The target is an NAD-dependent epimerase/dehydratase domain-containing protein from Actinomycetota.

Target sequence: MGDAVPHVLIVGAGDTGLTLATMLSSAGLPVSTLNRSGRSIDAATALVGDLADSASLVGLPSADVVVFTTAPPSRDDEGYRTAYLDGPQRLLDALPSEPTRAVLTSTTGVYGADDGRWVTATTPPDPSRSTATIVIEGEAALSHRVPTTVVRSAGIWRHPRDARPLDESRAS

Starting nanobody, numbered sequentially along the chain: QVQLQESGGGLVQAGGSLRLSCAASGNDLSILFTGWYRQAPGKEREFVAAIVLGVLELYADSVKGRFTISRDNAKNTVYLQMNSLKPEDTAVYYCASFDNDYWGQGTQVTVSS

The predicted pose of the binder on its target:
């Protein structure tokens, strides 16, 4: 079979990652998911592995694109290193070959919010915390290894409770 | 709800170029996944290209290097620039945006040798 479409590996068990897996699979792309629980969708190849444990990352298929849907397993430095720095490096080391592209979805751990409920897509990371420094370092390390896009979703301002000020969005 | 309108198809000689457009009205095209598919007579619909997460361009191998997908947010439009066209690219091309499983009606591309 001349399967002429890219294989996408989605790392993480979050709703964003599984929604993306569903859409890519519906488009006819081969999708694998990798997470500790094996949570996946019927159309994807479910892989079980722990980014904290290199020994668990064996027998992985090659992938053209890797998407990290980042969720630290704990809210401390070790958890953030697993999600953003050491874990992605362990994964790339375990793959049969380097992917051609990577995507890292950056989370609230690098955003500041004045009212505690709002995180802007354009708000720069606050490096005053060790976890924010880890995320910044992880983004840089991944980018040095493989062409990487960091996604800080503009939709963070569109919180379902719709608490953002009116009218300014119309000028954009 | 999103309404999709494909345009830009036609008859072209092998080696030629076409640019397909997919214009959306109502709501914006999905940032998570917006893309192009094609279906030749007697074959199943197949993936051609997509913009994923608003930034990642993915291509089927058969079109990589020849086709370029792009998005113009101001016009709420996605384009497929098709260069070096081959007879095997002959198909109806569909635009899709997956926020609500919307599809366009398709535009015919015919590549003659």
């Amino acid at each position: 079979m001349g399967d002429a479409v890219p294989h996408v590996l989605i790392v993480g068990a979050g709703d964003t990652g599984l929604t993306l897996a569903t859409m890519l699979s519906s488009a006819g792309l081969p999708v694998s998911t990798l997470n500790r629980s094996g949570r996946s969708i019927d159309a994807a190849t479910a892989l079980v592995g722990d980014l904290a444990d290199s020994a668990s990352l064996v027998g992985l298929p090659s992938a053209d694109v890797v998407v990290f849907t980042t969720a630290p397993p704990s809210r401390d430095d070790e958890g953030y290193r697993t999600a953003y720095l050491d874990g992605p490096q362990r994964l790339l080391d375990a793959l049969p070959s380097e992917p051609t592209r990577a995507v890292l979805t950056s989370t609230t751990g690098v955003y500041g919010a004045d009212d505690g409920r709002w995180v802007t897509a354009t708000t720069p990371p606050d490096p005053s915390r060790s976890t924010a420094t880890i995320v910044i370092e992880g983004e840089a390390a991944l980018s040095h290894r493989v062409p990487t896009t960091v996604v800080r979703s503009a939709g963070i301002w569109r919180h379902p409770r719709d608490a953002r000020p009116l009218d300014e969005s119309r000028a954009s | 709800q999103v309404q999709l309108q494909e345009s830009g198809g036609g008859l072209v000689q092998a080696g030629g170029s076409l640019r397909l457009s997919c214009a959306a009205s109502g709501n914006d095209l999905s940032i998570l996944f917006t893309g192009w598919y094609r279906q030749a007579p007697g074959k199943e619909r197949e993936f051609v290209a997509a913009i994923v997460l608003g930034v990642l361009e993915l291509y089927a191998d058969s079109v990589k290097g020849r086709f370029t997908i792009s998005r113009d947010n101001a016009k709420n439009t996605v384009y497929l620039q098709m260069n070096s066209l081959k007879p095997e690219d002959t198909a109806v091309y569909y635009c899709a945006s997956f926020d609500n499983d919307y599809w366009g009606q398709g535009t015919q591309v015919t590549v003659s040798s």

All structures and binding effects described here are computed, not measured.

## Candidate 1: position 58

L58N is expected to be a weaker binder than the starting nanobody, which remains the working design. The binder's L58, in CDR2, packs against P6 in a target loop. With asparagine the complex cannot be modelled reliably, perhaps because a polar amide is a poor partner for the nonpolar proline ring.

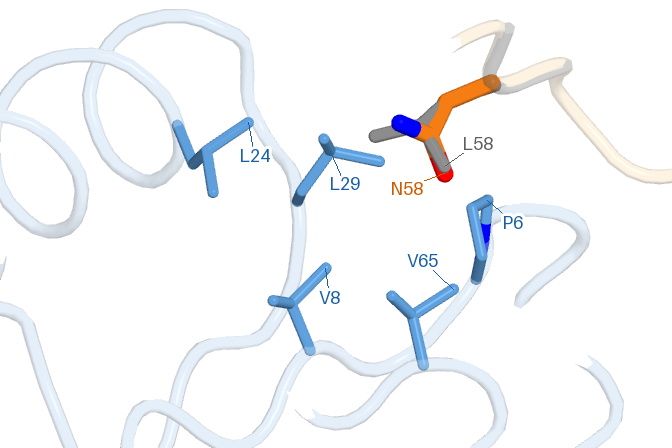
L58N laid onto the earlier pose near target P6, L29 and V65, with the old side chain gray, the new one orange and target residues blue. Here and below, any dashes link polar atoms that lie close in one sampled model; the description keeps to bonds found in a majority of the models.

## Candidate 2: CDR1 and CDR2

With L32S + F33R + L56Y, we expect a weaker binder, and its placement is uncertain. In CDR1, L32 and F33 cover a largely hydrophobic target surface that includes helix residues L20, M23 and L24. In CDR2, L56 rests on target strand residues R101 and V103. A small hydroxyl and a charge seem ill suited to the helix, but the three effects cannot be separated.

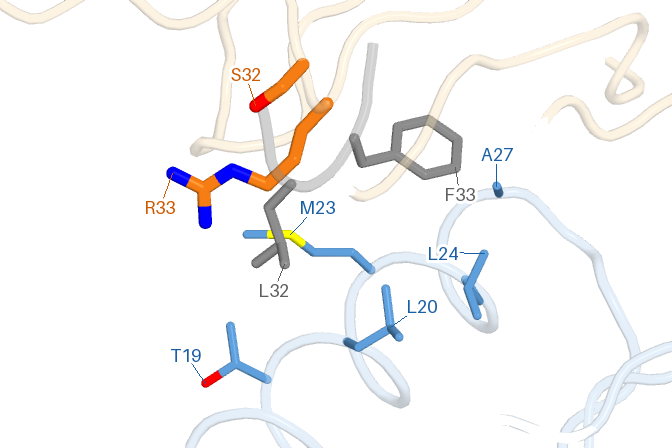
F33R and L32S laid onto the earlier pose beside target L20, M23, L24 and A27.

## Candidate 3: position 59

Y59G is expected to make a weaker binder. This CDR2 tyrosine only grazes target P6, so lost contact hardly explains why the variant finds no dependable pose. Its side chain may instead support the nanobody's own structure.

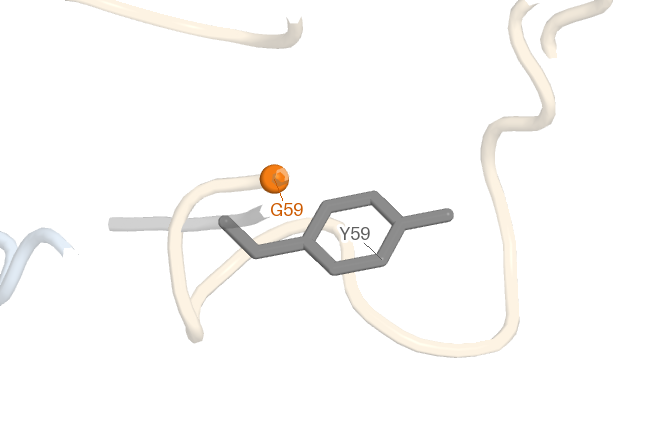
Y59G, with no target residue close enough to be drawn.

## Candidate 4: position 33

F33S gives what is expected to be a weaker binder. The phenyl ring lies against target M23, L24 and A27, and without it no convincing complex emerges. Serine is probably too small and polar to cover that helix face.

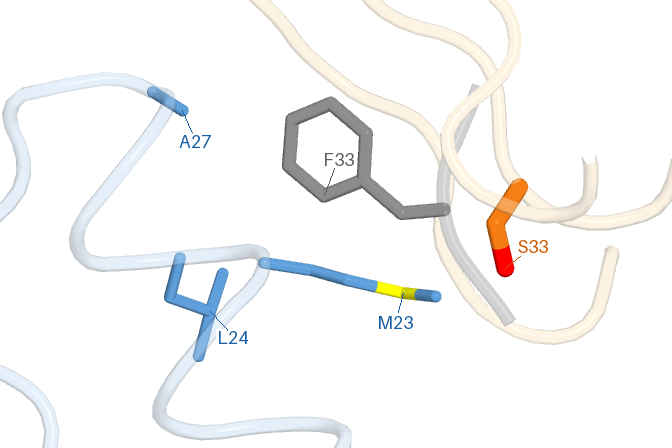
F33S laid onto the earlier pose near target M23, L24 and A27.

## Candidate 5: position 58

For L58F, the expectation is a weaker binder, with no trustworthy pose. Phenylalanine keeps the hydrophobic character of the leucine that meets target P6, but is larger and flatter. Taken with L58N, this suggests that the site selects for shape as well as chemistry.

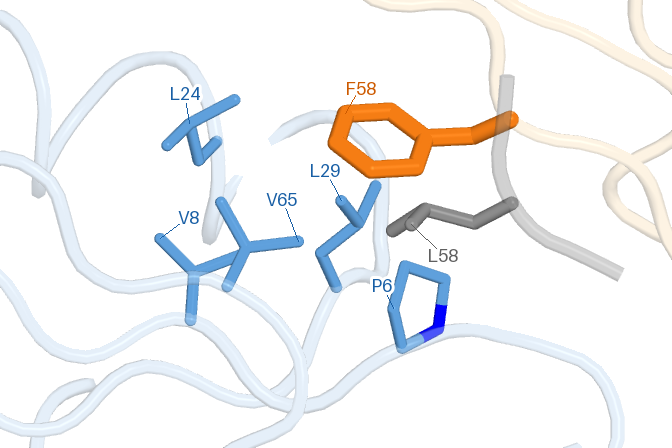
L58F among target P6, V8, L24, L29 and V65.

## Candidate 6: position 33

F33W is expected to be a weaker binder, and its docking is unresolved. The indole is aromatic like the ring it replaces, but may be too broad to sit against target M23, L24 and A27. With serine also disfavored, phenylalanine looks about the size this spot accepts.

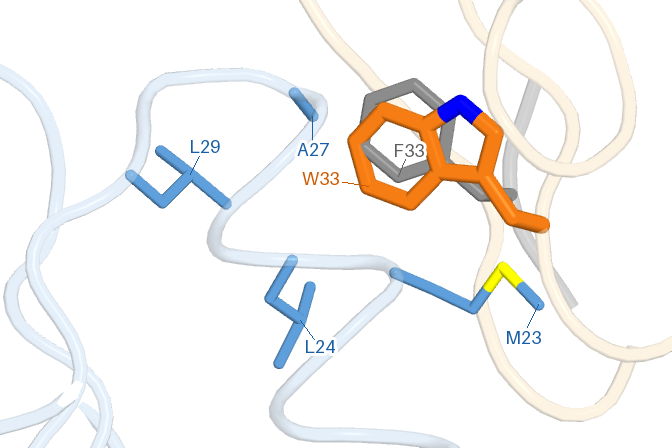
F33W next to target M23, L24, A27 and L29.

## Candidate 7: positions 33, 53 and 59

Combining F33W + L53I + Y59M is expected to yield a weaker binder. In CDR2, L53 lightly touches target L20, V67, V103 and V151, while Y59 skims P6. The variant cannot be placed with confidence, but F33W has that effect alone, so we learn little about its companions.

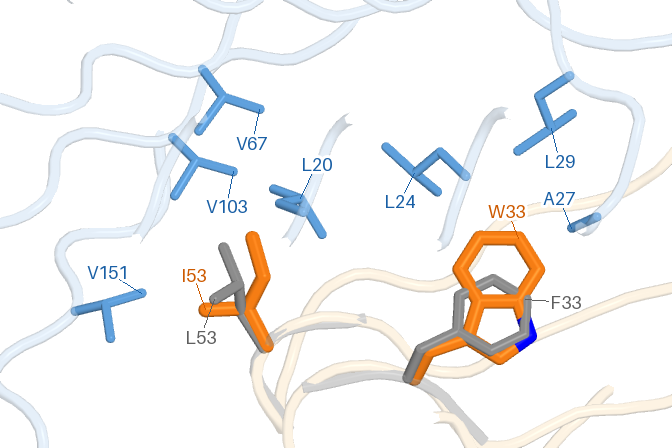
L53I and F33W laid onto the earlier pose near target L20, L24, A27 and V103.

## Candidate 8: position 52

V52W leads us to expect a weaker binder. The compact CDR2 valine packs against target L20, whereas the tryptophan variant has no well-defined pose. Crowding against the helix is a plausible cause.

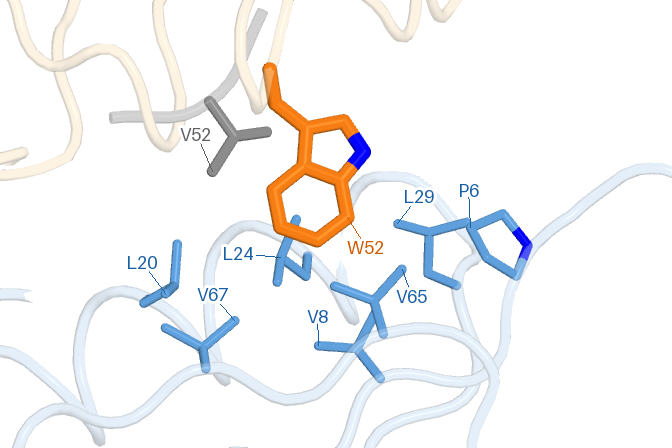
V52W surrounded by target V8, L20, L24, V65 and V67.

## Candidate 9: position 53

The L53E candidate is expected to be a weaker binder, and it models without a reliable orientation. Although the leucine's contacts are light, its target neighbors L20, V67, V103 and V151 are all aliphatic. A carboxylate there would probably shed water without gaining a polar partner.

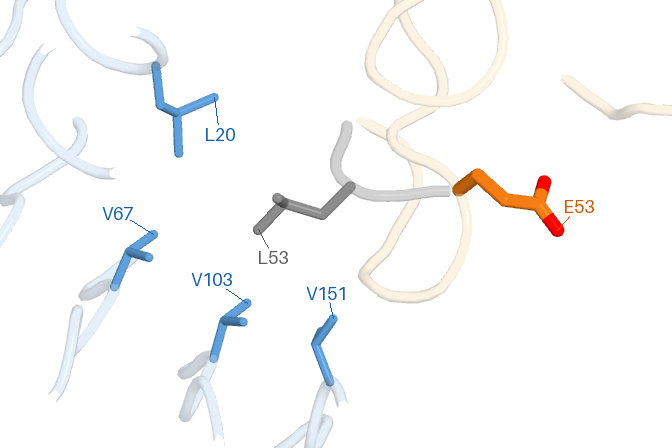
L53E laid onto the earlier pose facing target L20, V67, V103 and V151.

## Candidate 10: all in CDR2 and CDR3

V52D + Y59I + F98Y is expected to be a weaker binder, with its position on the target left in doubt. It puts a charge where V52 meets target L20, removes the peripheral Y59 ring, and adds a hydroxyl to CDR3's F98, which packs on target M23. Burying the aspartate could be costly, though no substitution is isolated.

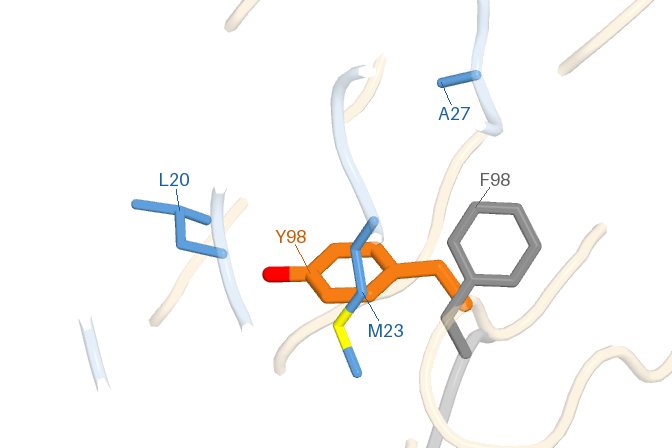
F98Y laid onto the earlier pose near target L20, M23 and A27.

## Candidate 11: within CDR2

From V52A + L53I + L58Y we expect a weaker binder. The side chain against target L20 shrinks, its neighbor branches closer to the backbone, and the one against target P6 becomes aromatic. No credible pose results. L58Y echoes L58F, but any of the three could contribute.

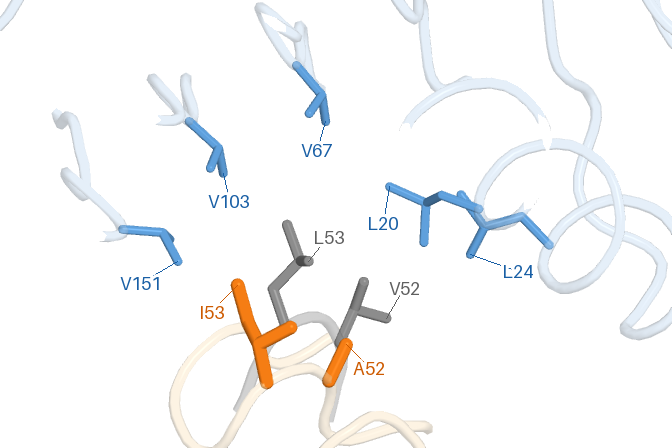
L53I and V52A laid onto the earlier pose near target L20, L24, V67 and V103.

## Candidate 12: position 32

L32Y is expected to be a stronger binder and becomes the working design. The leucine packs against target T19, L20 and M23. As the nanobody shifts, tyrosine keeps T19 and M23, gives up L20 and reaches P160. Its longer, flat side chain appears to bridge the helix and a neighboring stretch of the target, which serine would be too short to do.

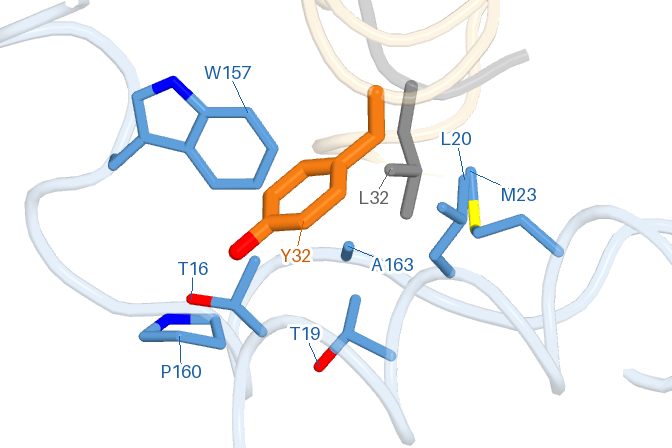
L32Y among target T19, L20, M23, W157 and P160.

## Candidate 13: position 101

Adding D101G is expected to give a much stronger binder, and it is carried forward. The CDR3 aspartate has no persistent target contact, while glycine brushes target residues R164 to D167 and R170. The nanobody moves again: its Q3 and L4 engage target S172, and its framework Y37 hydrogen-bonds to the backbone of target A27, which F33 leaves. Removing the charged side chain probably lets the target's C-terminal segment approach the CDR3 backbone.

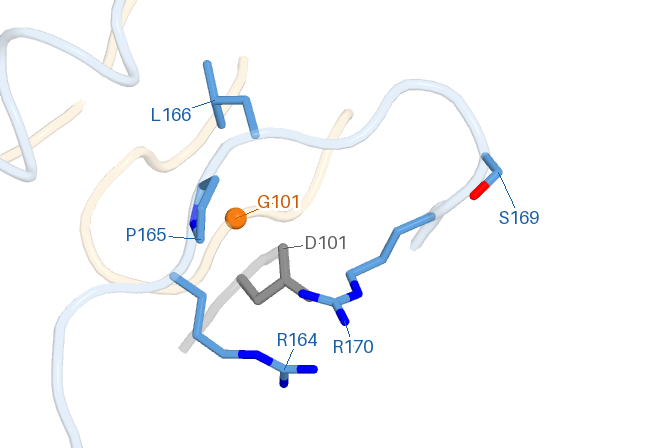
D101G beside target R164, P165, L166 and R170.

## Candidate 14: positions 30, 33 and 57

S30Y + F33N + E57T is expected to be a much weaker binder than the working design. F33 by now packs on target M23 and W118, and asparagine retains only M23. In CDR2, threonine cannot keep E57's salt bridge to target R101, and the binder's L56 also loses that arginine. Neither residue at CDR1 position 30 makes a lasting contact. Lost aromatic packing and charge pairing may both matter.

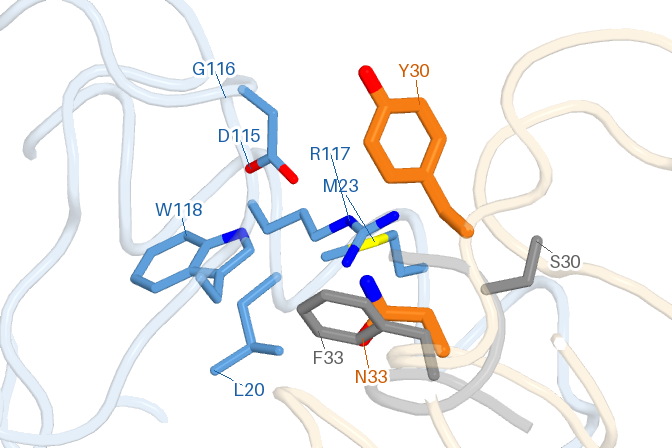
F33N and S30Y with target L20, M23, R117 and W118.

## Candidate 15: position 30

On its own, S30Y is expected to be a weaker binder. Neither serine nor tyrosine holds a target contact, so the cause seems indirect. Elsewhere, the binder's Q3, E57 and F98 lose target S172, R101 and M23, respectively. The drop is smaller than in candidate 14, suggesting that F33N, E57T or both add a cost there.

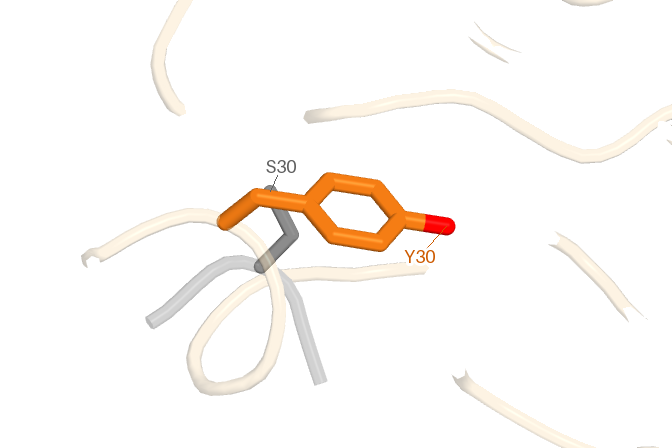
S30Y, with no target residue near enough to appear.

## Candidate 16: across the three CDRs

With S30Y + L53M + N100R, a stronger binder is expected, and all three substitutions enter the working design. L53 at this stage packs on target L20 and W118; flexible methionine keeps L20 and exchanges W118 for V103 and W157. In CDR3, N100 only skims target R164 and R170, whereas arginine packs against target R158 despite their like charges. The binder's D99 and G101 gain backbone hydrogen bonds with target R164, and F98 gains L24, though Q3 loses S172.

Y30 still has no steady contact and is unfavorable alone, so the gain probably comes from L53M, N100R or both.

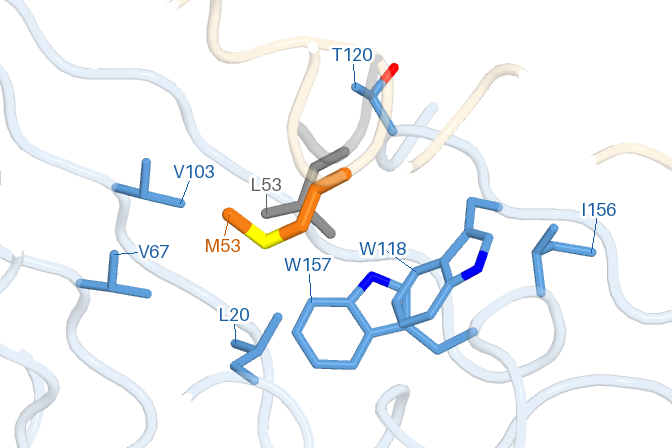
L53M among target L20, V67, V103, W118 and W157.

## Candidate 17: CDR1 and CDR3

L29Q + F33D + R100K is expected to produce a weaker binder and is not kept. The binder's position 29 merely trades a glancing contact with target R117 for others with R158 and H159. Aspartate at 33 keeps target M23 but loses L20 and W118, and lysine at 100 has no stable partner. The binder's Y32 also leaves W118, F98 leaves L24, and D99 loses its backbone bond to R164. F33D is a likely contributor, given the other results there, but is not isolated.

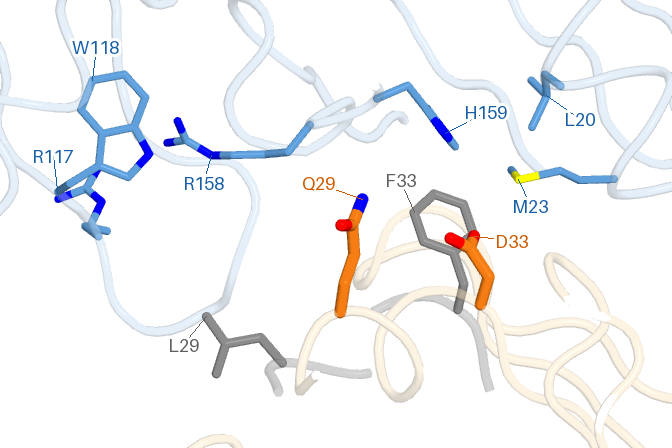
F33D and L29Q near target L20, M23, W118 and R158.

## Candidate 18: position 98

For F98G, we expect a much weaker binder. The ring spans target M23, L24 and A27 on the helix and L166 in the loop, and glycine holds none of them. The nanobody shifts, with Y32 and F33 leaving target W118 and Y37 leaving L166. New contacts from Y32 to target M23 and W157, and from F33 to A27, apparently do not compensate. F98 seems to anchor the helix and loop together.

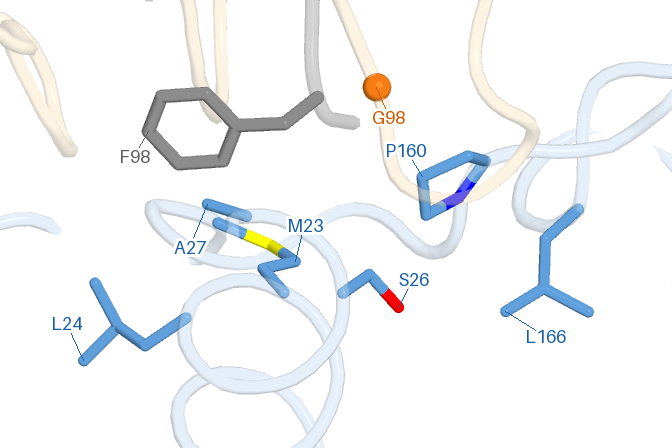
F98G near target M23, L24, A27 and L166.

## What the predictions favor

The best design is candidate 16, carrying S30Y + L32Y + L53M + N100R + D101G. It has a confidently modelled interface and is expected to be a much stronger binder than the start.

Final sequence: QVQLQESGGGLVQAGGSLRLSCAASGNDLYIYFTGWYRQAPGKEREFVAAIVMGVLELYADSVKGRFTISRDNAKNTVYLQMNSLKPEDTAVYYCASFDRGYWGQGTQVTVSS

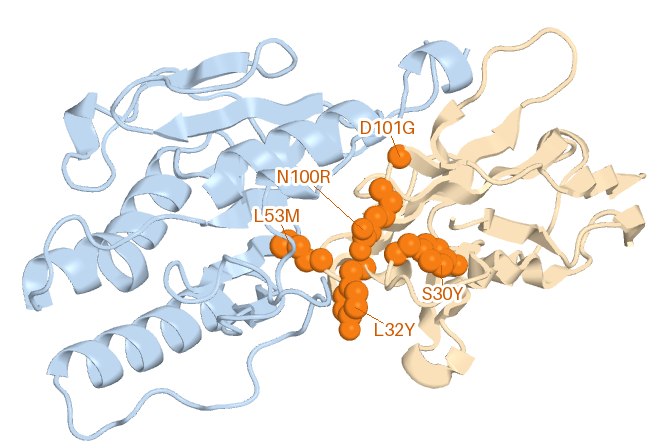
The whole final complex, with the target pale blue, the binder pale orange and side chains that differ from the start as orange spheres.

The predictions favor hydrophobic cover for the target's L20, M23, L24 and A27 helix face, especially phenylalanine at binder positions 33 and 98. Tyrosine suits position 32, where it ends up packing on target W118 and hydrogen-bonding to its backbone. Framework Y37 and F47 extend the cover to target L166, V5 and L29.

In CDR2, the models prefer moderately sized nonpolar residues: valine at 52, leucine at 58 against target P6, and a residue such as methionine at 53. In CDR3, glycine at 101 is favored, apparently making room for backbone pairing with target R164. Evidence for the binder's R100 comes only from combinations, and Y30 has no demonstrated benefit.

The predictions argue against charged or small polar residues on the hydrophobic surfaces, tryptophan at 33 or 52, aromatics at 58, and stripping the ring from 59 or 98.